Scientist: The site is a helical surface on a Sigma-70 family RNA polymerase sigma factor from Acidobacteriota, where leucines and phenylalanines lie among charged side chains. How does a minibinder cover the greasy parts while accommodating the charges?

The target sequence is: MDHQEKLARFEALVLRHLDSAFNLARWFTRNDDDARDLTQEAALRAFRAFESFKGEDGKVWLLVIVRNLFYTSVSRKPPEPAVFDEEIHAPGESSANPEVLLFRDIETRLVRQAIEQLGTEFREVMVLRELEGLSYREIAMVTEAPLGTVMSRLARGREHLRQSLAGYMKSRSGQKGGRNAMSGK

The starting binder, our first reference, is: MPSSEEAEFARQVRARLNVMIQYRRLAPLSREAAERVLEIQAERGGDAINALGDKVSAGMSDEELRREVMR

Modelled complex:
Amino acid sequence: MDHQEKLARFEALVLRHLDSAFNLARWFTRNDDDARDLTQEAALRAFRAFESFKGEDGKVWLLVIVRNLFYTSVSRKPPEPAVFDEEIHAPGESSANPEVLLFRDIETRLVRQAIEQLGTEFREVMVLRELEGLSYREIAMVTEAPLGTVMSRLARGREHLRQSLAGYMKSRSGQKGGRNAMSGK
Amino acid sequence: MPSSEEAEFARQVRARLNVMIQYRRLAPLSREAAERVLEIQAERGGDAINALGDKVSAGMSDEELRREVMR
């Protein structure tokens, strides 16, 4: 394959999803530098294997590589938890699912905190579904789990999220706030 | 050892990540930031995105990045 032709096809199928790959890597590694390194390595591995790639979905394929690299790297410097600082980022619009939510900066942070509290298998399906907008079938492919397992983990994760936000909503109803001022202005 | 092609690819990916990560703090959507990086590459060439990524790595301010992206 011509080098220029390979780059153009790789861009169209795979590299356009670099942001999703970084977001997943960020959730695994919990810091930007490690996530950048992981994502760069995942992209390079995808590039090396691209001529052999016969699948339809470059996004899922790239995310599988990110996930596999993270779990394989368990024997390297483990990503130690620092204070979890997140910048605010709206979810993608690739899903036609009606679960798209309007988030404010504080509520987005609470959602991320609640997801971080989940066990690893619940957390990854919630990140892929709620933040990256993958379909249930795509999540099953990335996590290498049966579709029914994905659906039950999402149900459990959503219930945890609802319980976490219910606590926030009770605290907010007792707090006089700029939300009422924002709506009046 | 990576070939010279793979080394250049890896460098280009890192430049994109540097720009994307910093610019998404200025834009509310990470998809918007990724698309803007692709637009810069299409409009100004791969050398432009590499140079911008080097500046970001060297500590480019958010305001300077916003100005360069809008150029």

Colleague: It approaches mainly with its first helix. All the structures and binding effects we discuss are computed by a model, not measured at the bench.

Scientist: What does I to F at position 21, in that helix, do?

Colleague: The mutant is a poorer predicted binder. The isoleucine rests against the target's F22 and R36, whereas with phenylalanine no reliable pose emerges. The rigid ring may be awkward to fit there.

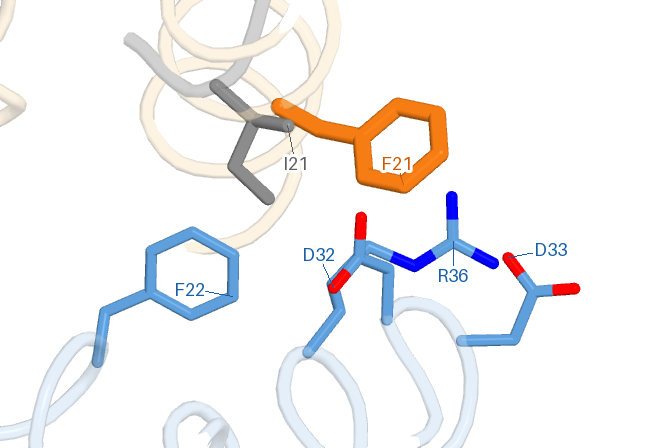
I to F at binder position 21 near target F22, D32, D33 and R36, with the old side chain gray, the new one orange and target residues blue. Each close-up shows one of several predicted models, with close polar atoms joined by dashes; the text counts only contacts that most of the models share.

Scientist: And E to K at position 6?

Colleague: That gives a poorer predicted binder. The glutamate lies against the target's L44 and forms a salt bridge with its R48. Lysine leaves the placement uncertain, plausibly because it turns that attraction into repulsion.

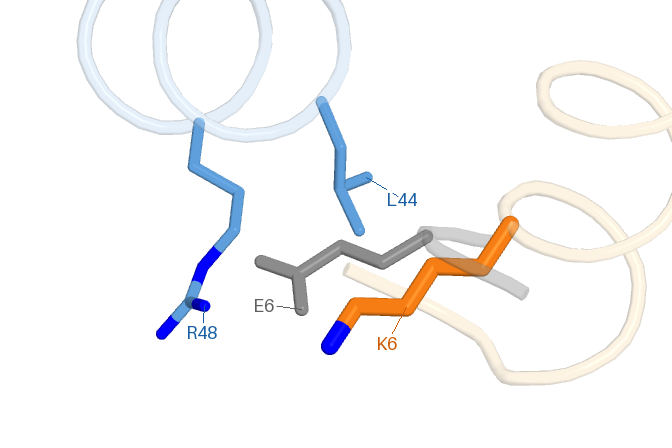
E to K at position 6, with target L44 and R48.

Scientist: What about I to L at position 21?

Colleague: It is probably a poorer predicted binder, and the model cannot place it with confidence. Leucine matches isoleucine in size but branches farther from the backbone, so the fit against target F22 and R36 may depend on shape.

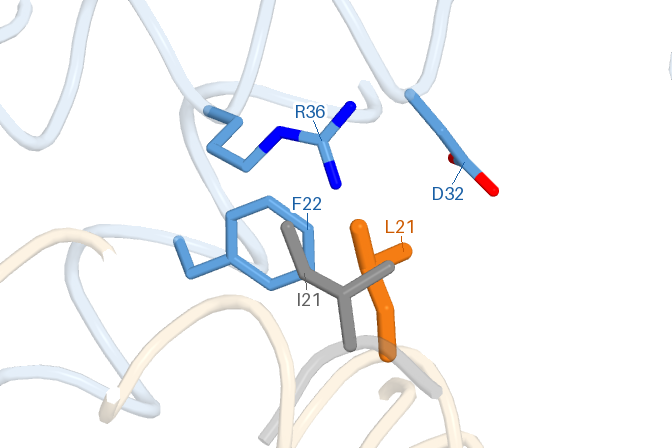
I to L at position 21, with target F22, D32 and R36.

Scientist: Next door, M to L at position 20?

Colleague: Predicted binding is about the same. Methionine touches the target's L18, D19 and F22, while leucine keeps only D19 in a shifted pose. The methionine's extra contacts seem to add little, so it stays in the reference without a clear advantage.

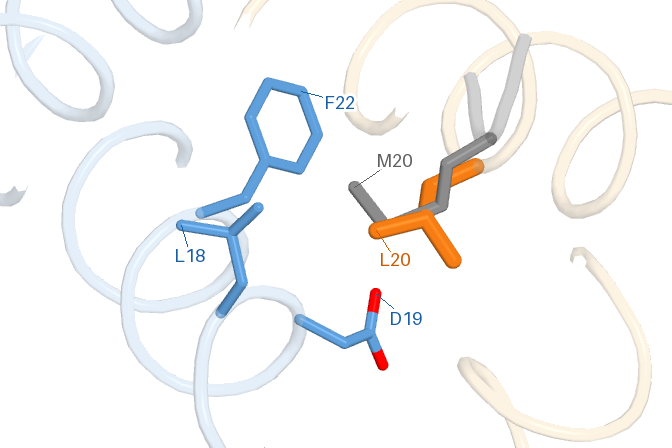
M to L at position 20, with target L18, D19 and F22.

Scientist: How does E to V at position 5 fare?

Colleague: It is a comparable predicted binder, so the reference stands. Glutamate meets the target's H3 and F47, and valine only F47. The pose moves, bringing binder R16 against target L15. The charge at position 5 appears dispensable.

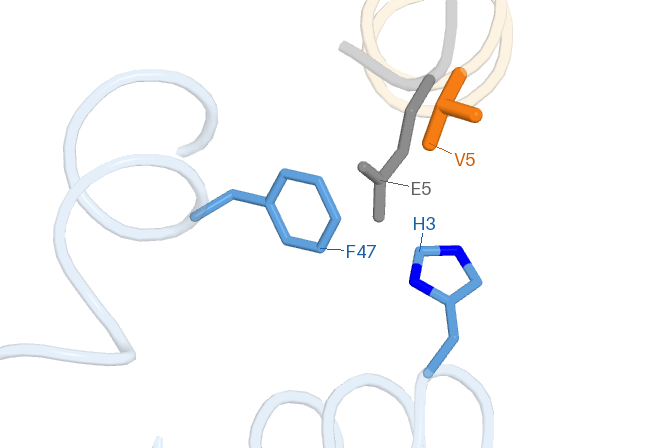
E to V at position 5, with target H3 and F47.

Scientist: And F to H at position 9?

Colleague: This is a far poorer predicted binder. The phenylalanine nestles among the target's F10, L15, A43, L44 and F47, and histidine yields no dependable pose. Its ring nitrogens need water or hydrogen-bond partners, which this oily patch is unlikely to supply.

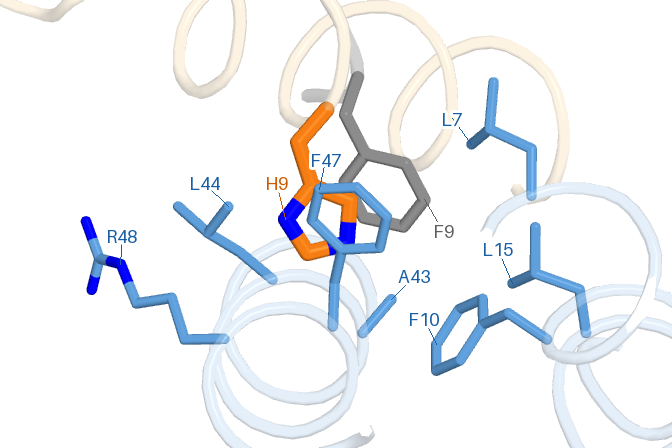
F to H at position 9, overlaid on the reference pose, with target L7, F10, L15, A43, L44, F47 and R48.

Scientist: What happens with R to L at position 14?

Colleague: We get a poorer predicted binder, with no settled pose. The arginine forms a salt bridge with target D37 and a hydrogen bond with target Q40. Leucine can make neither, which presumably outweighs removing a positive charge from beside the target's R36.

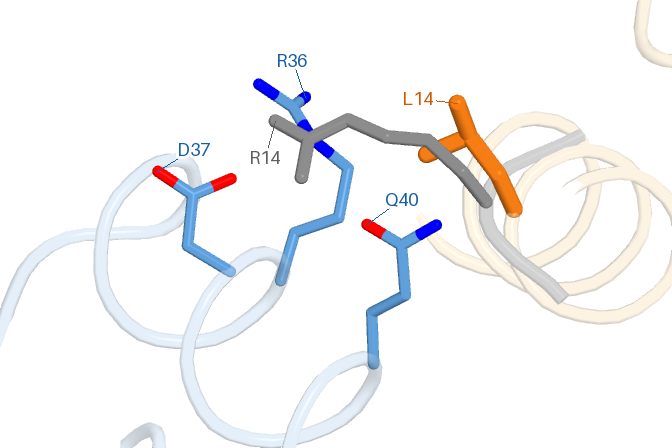
R to L at position 14, with target R36, D37 and Q40.

Scientist: How about M to Y at position 20?

Colleague: Tyrosine makes it a better predicted binder, and this becomes the reference. It touches the same target residues as methionine, L18, D19 and F22, but the pose adjusts and binder R24 now lies against target R26. A broad ring with a polar tip may suit this partly greasy, partly charged surface.

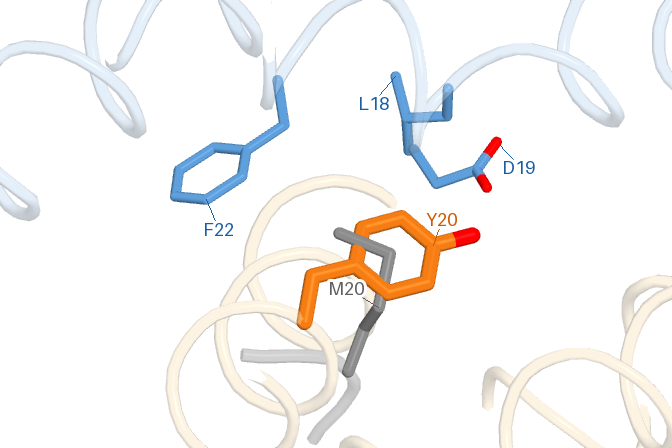
M to Y at position 20, with target L18, D19 and F22.

Scientist: From there, F to V at position 9?

Colleague: It is neither a better nor a poorer predicted binder, so phenylalanine stays. Valine reaches only L44 and F47 of the target's oily patch. As the pose shifts, binder Y20 gains a hydrogen bond to target N23, while the backbone of binder A10 loses one to target Q40. Set beside histidine, this suggests that being nonpolar matters more here than being aromatic.

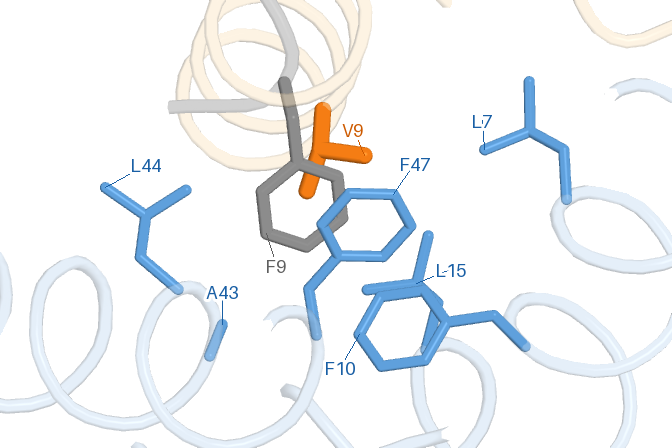
F to V at position 9, with target L7, F10, L15, A43, L44 and F47.

Scientist: And E to H at position 5?

Colleague: Predicted binding hardly changes, and the mutation is not kept. In the current reference the glutamate hydrogen-bonds to target H3 and touches target F47. Histidine retains the bond but loses F47. As with valine, the position looks tolerant.

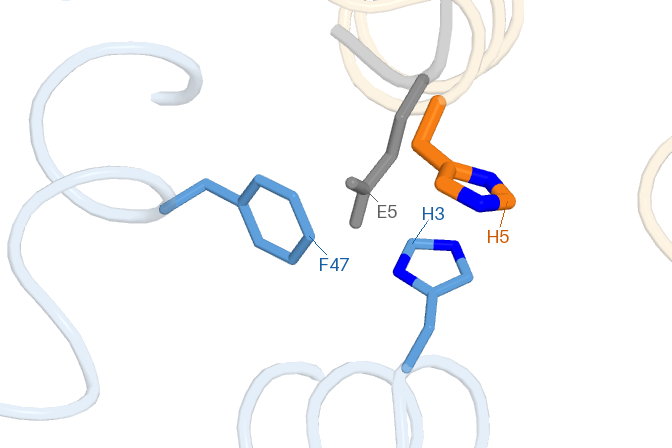
E to H at position 5, with target H3 and F47.

Scientist: What of V to Y at position 13?

Colleague: A far poorer predicted binder results. Valine tucks against the target's L18, Q40 and A43, and with tyrosine the model finds no convincing arrangement. The likely cause is crowding, since a large ring there could hold the helices apart.

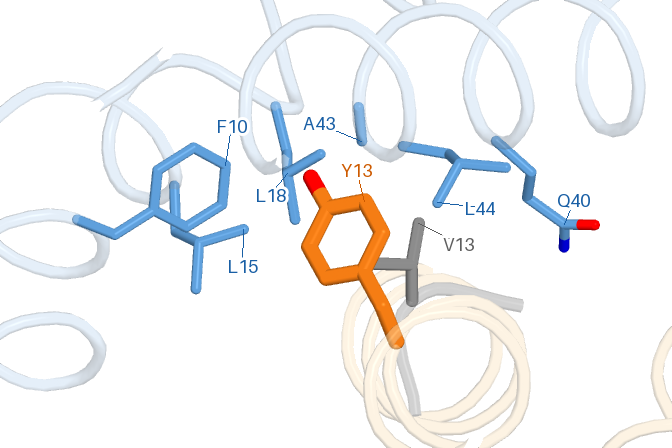
V to Y at position 13, with target F10, L15, L18, Q40, A43 and L44.

Scientist: In the binder's third helix, G to A at position 53?

Colleague: That mutant is a better predicted binder and takes over as the reference. Neither residue has a lasting target contact. Elsewhere, binder Y20 gains a hydrogen bond to target N23 and leaves target L18, binder R16 meets target L15, and binder A34 meets target D19. Binder I21 and R24 part from target D32 and R26, respectively. Alanine favors helices more than glycine does, so it may steady the fold, but the contacts give no direct explanation.

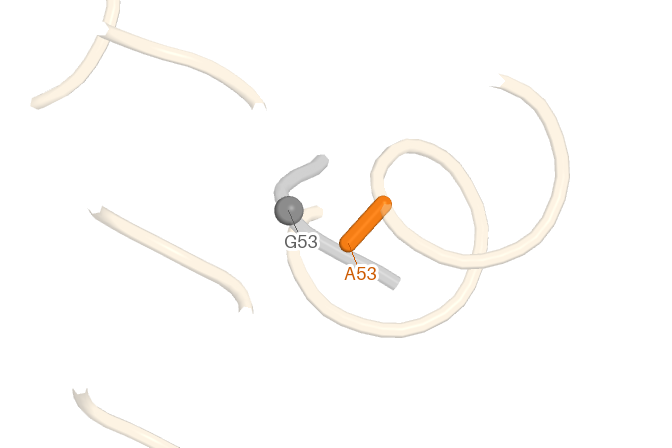
G to A at position 53, with no target residue near enough to draw.

Scientist: Back in the first helix, L to R at position 17?

Colleague: It is a far poorer predicted binder. The leucine sits centrally, enclosed by the target's L18, F22, R36, T39 and Q40. Arginine gives no trustworthy pose, probably because it buries a bulky positive group beside the target's own R36.

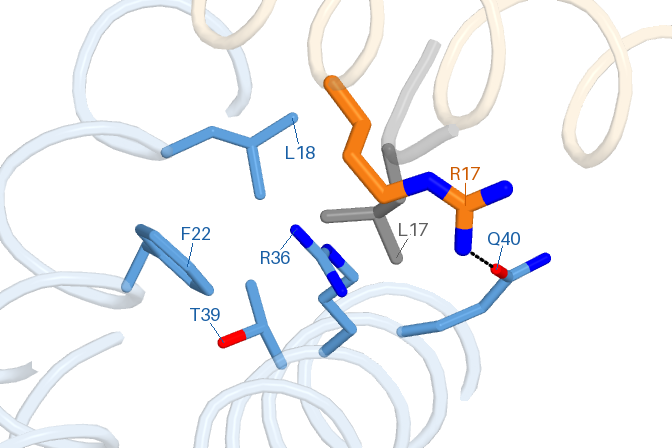
L to R at position 17, with target L18, F22, R36, T39 and Q40.

Scientist: In the second helix, L to E at position 38?

Colleague: Glutamate makes a poorer predicted binder. The leucine leans on the target's R16. Its replacement loses that contact and lies close to the target's D19, where the negative charges would be expected to repel.

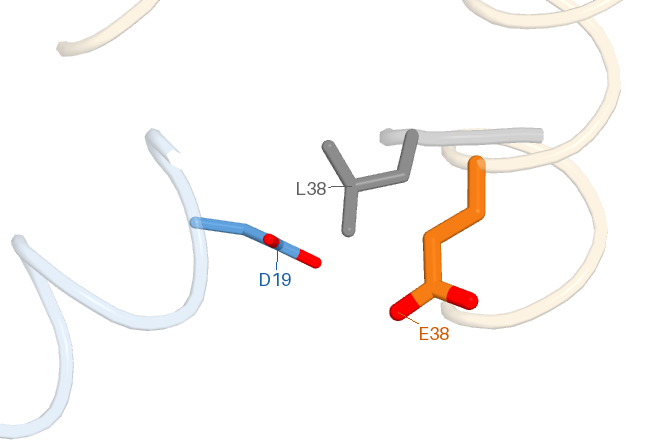
L to E at position 38, with the old binder overlaid on the new pose and target D19 drawn.

Scientist: And L to A at position 29?

Colleague: The result is a poorer predicted binder. Leucine touches the target's R104, while alanine holds no consistent contact. In the altered pose binder I21 regains target D32, but binder R16, A34 and L38 lose their packing on target L15, D19 and R16, respectively. The larger side chain may help set the binder's orientation.

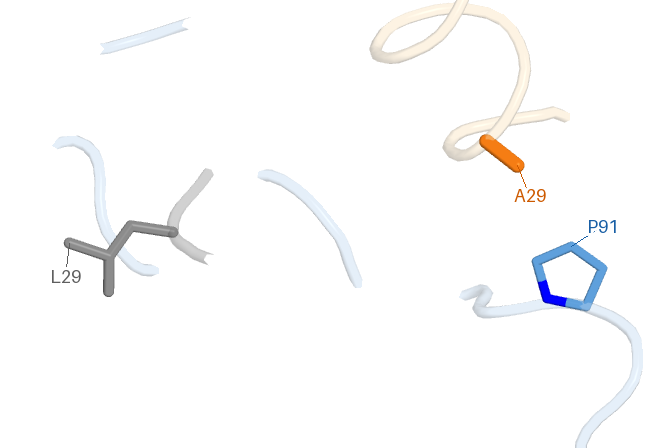
L to A at position 29, with the old binder overlaid on the new pose and target P91 drawn.

Scientist: What does I to M at position 21 give?

Colleague: A poorer predicted binder, although methionine keeps target F22 and R36 and adds target D32. The contacts don't account for the decline. Taken with phenylalanine and leucine, it suggests a preference for isoleucine's compact shape, branched near the backbone.

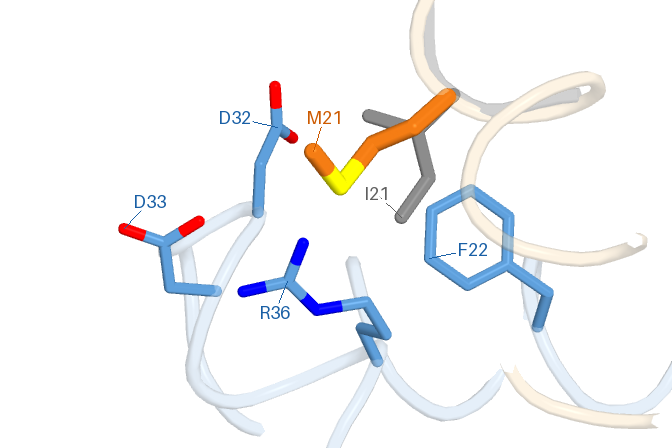
I to M at position 21, with target F22, D32, D33 and R36.

Scientist: And R to S at position 44, in the second helix?

Colleague: This mutant is a far better predicted binder and becomes the reference. Neither side chain stays in touch with the target. Elsewhere, binder S57 gains a hydrogen bond to target D33, and binder Y20 and I21 settle against target N23 and D32, respectively. The packing by binder R16, A34 and L38 is lost, as it is with alanine at position 29, so that loss alone cannot decide the outcome. The benefit seems indirect, and its cause is unclear.

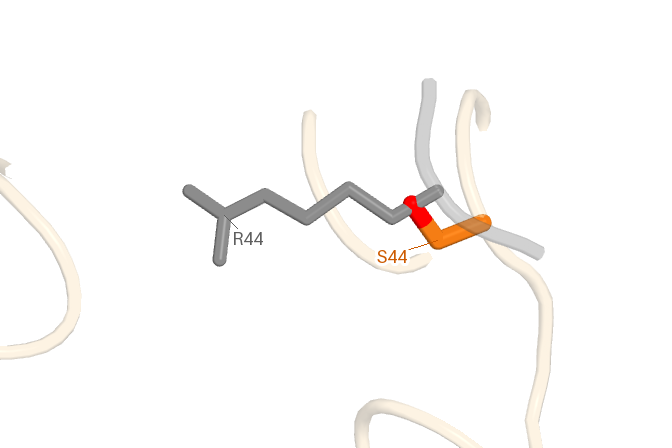
R to S at position 44, with the old binder overlaid on the new pose and no target residue near enough to draw.

Scientist: Which design comes out best overall?

Colleague: The one carrying M to Y at position 20, G to A at position 53 and R to S at position 44. It is a far better predicted binder than the start, and its interface is modelled with confidence.

Its sequence is: MPSSEEAEFARQVRARLNVYIQYRRLAPLSREAAERVLEIQAESGGDAINALADKVSAGMSDEELRREVMR

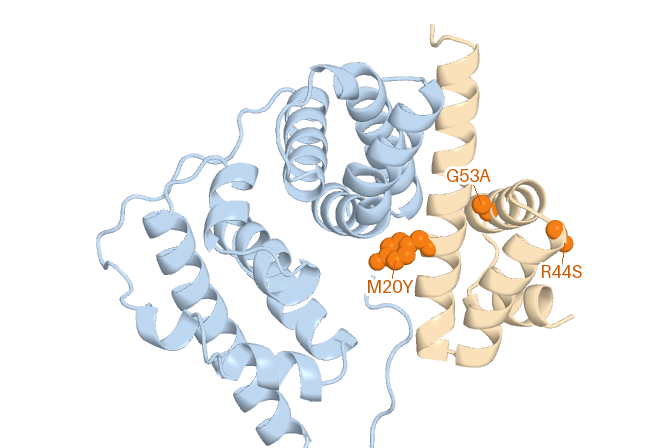
The final complex, with the target pale blue, the binder pale orange and the side chains that differ from the start as orange spheres.

Scientist: So what does this target want from a binder?

Colleague: The predictions favor a first helix with a nonpolar stripe: phenylalanine or valine at position 9 toward target L44 and F47, a small valine at 13, and leucine at 17 and isoleucine at 21 against target F22 and R36. Around it they favor complementary polar groups, with binder E6 facing target R48, binder R14 reaching target D37 and Q40, and binder Y20 lying on target F22 while bonding to N23. Position 5 is forgiving. Beyond the main contacts, they prefer leucine over alanine at 29, serine at 44 and alanine at 53. They disfavor histidine at 9, a large ring at 13, arginine at 17, reshaping the side chain at 21, giving up the salt bridges at 6 and 14, and an acid at 38 beside the target's D19.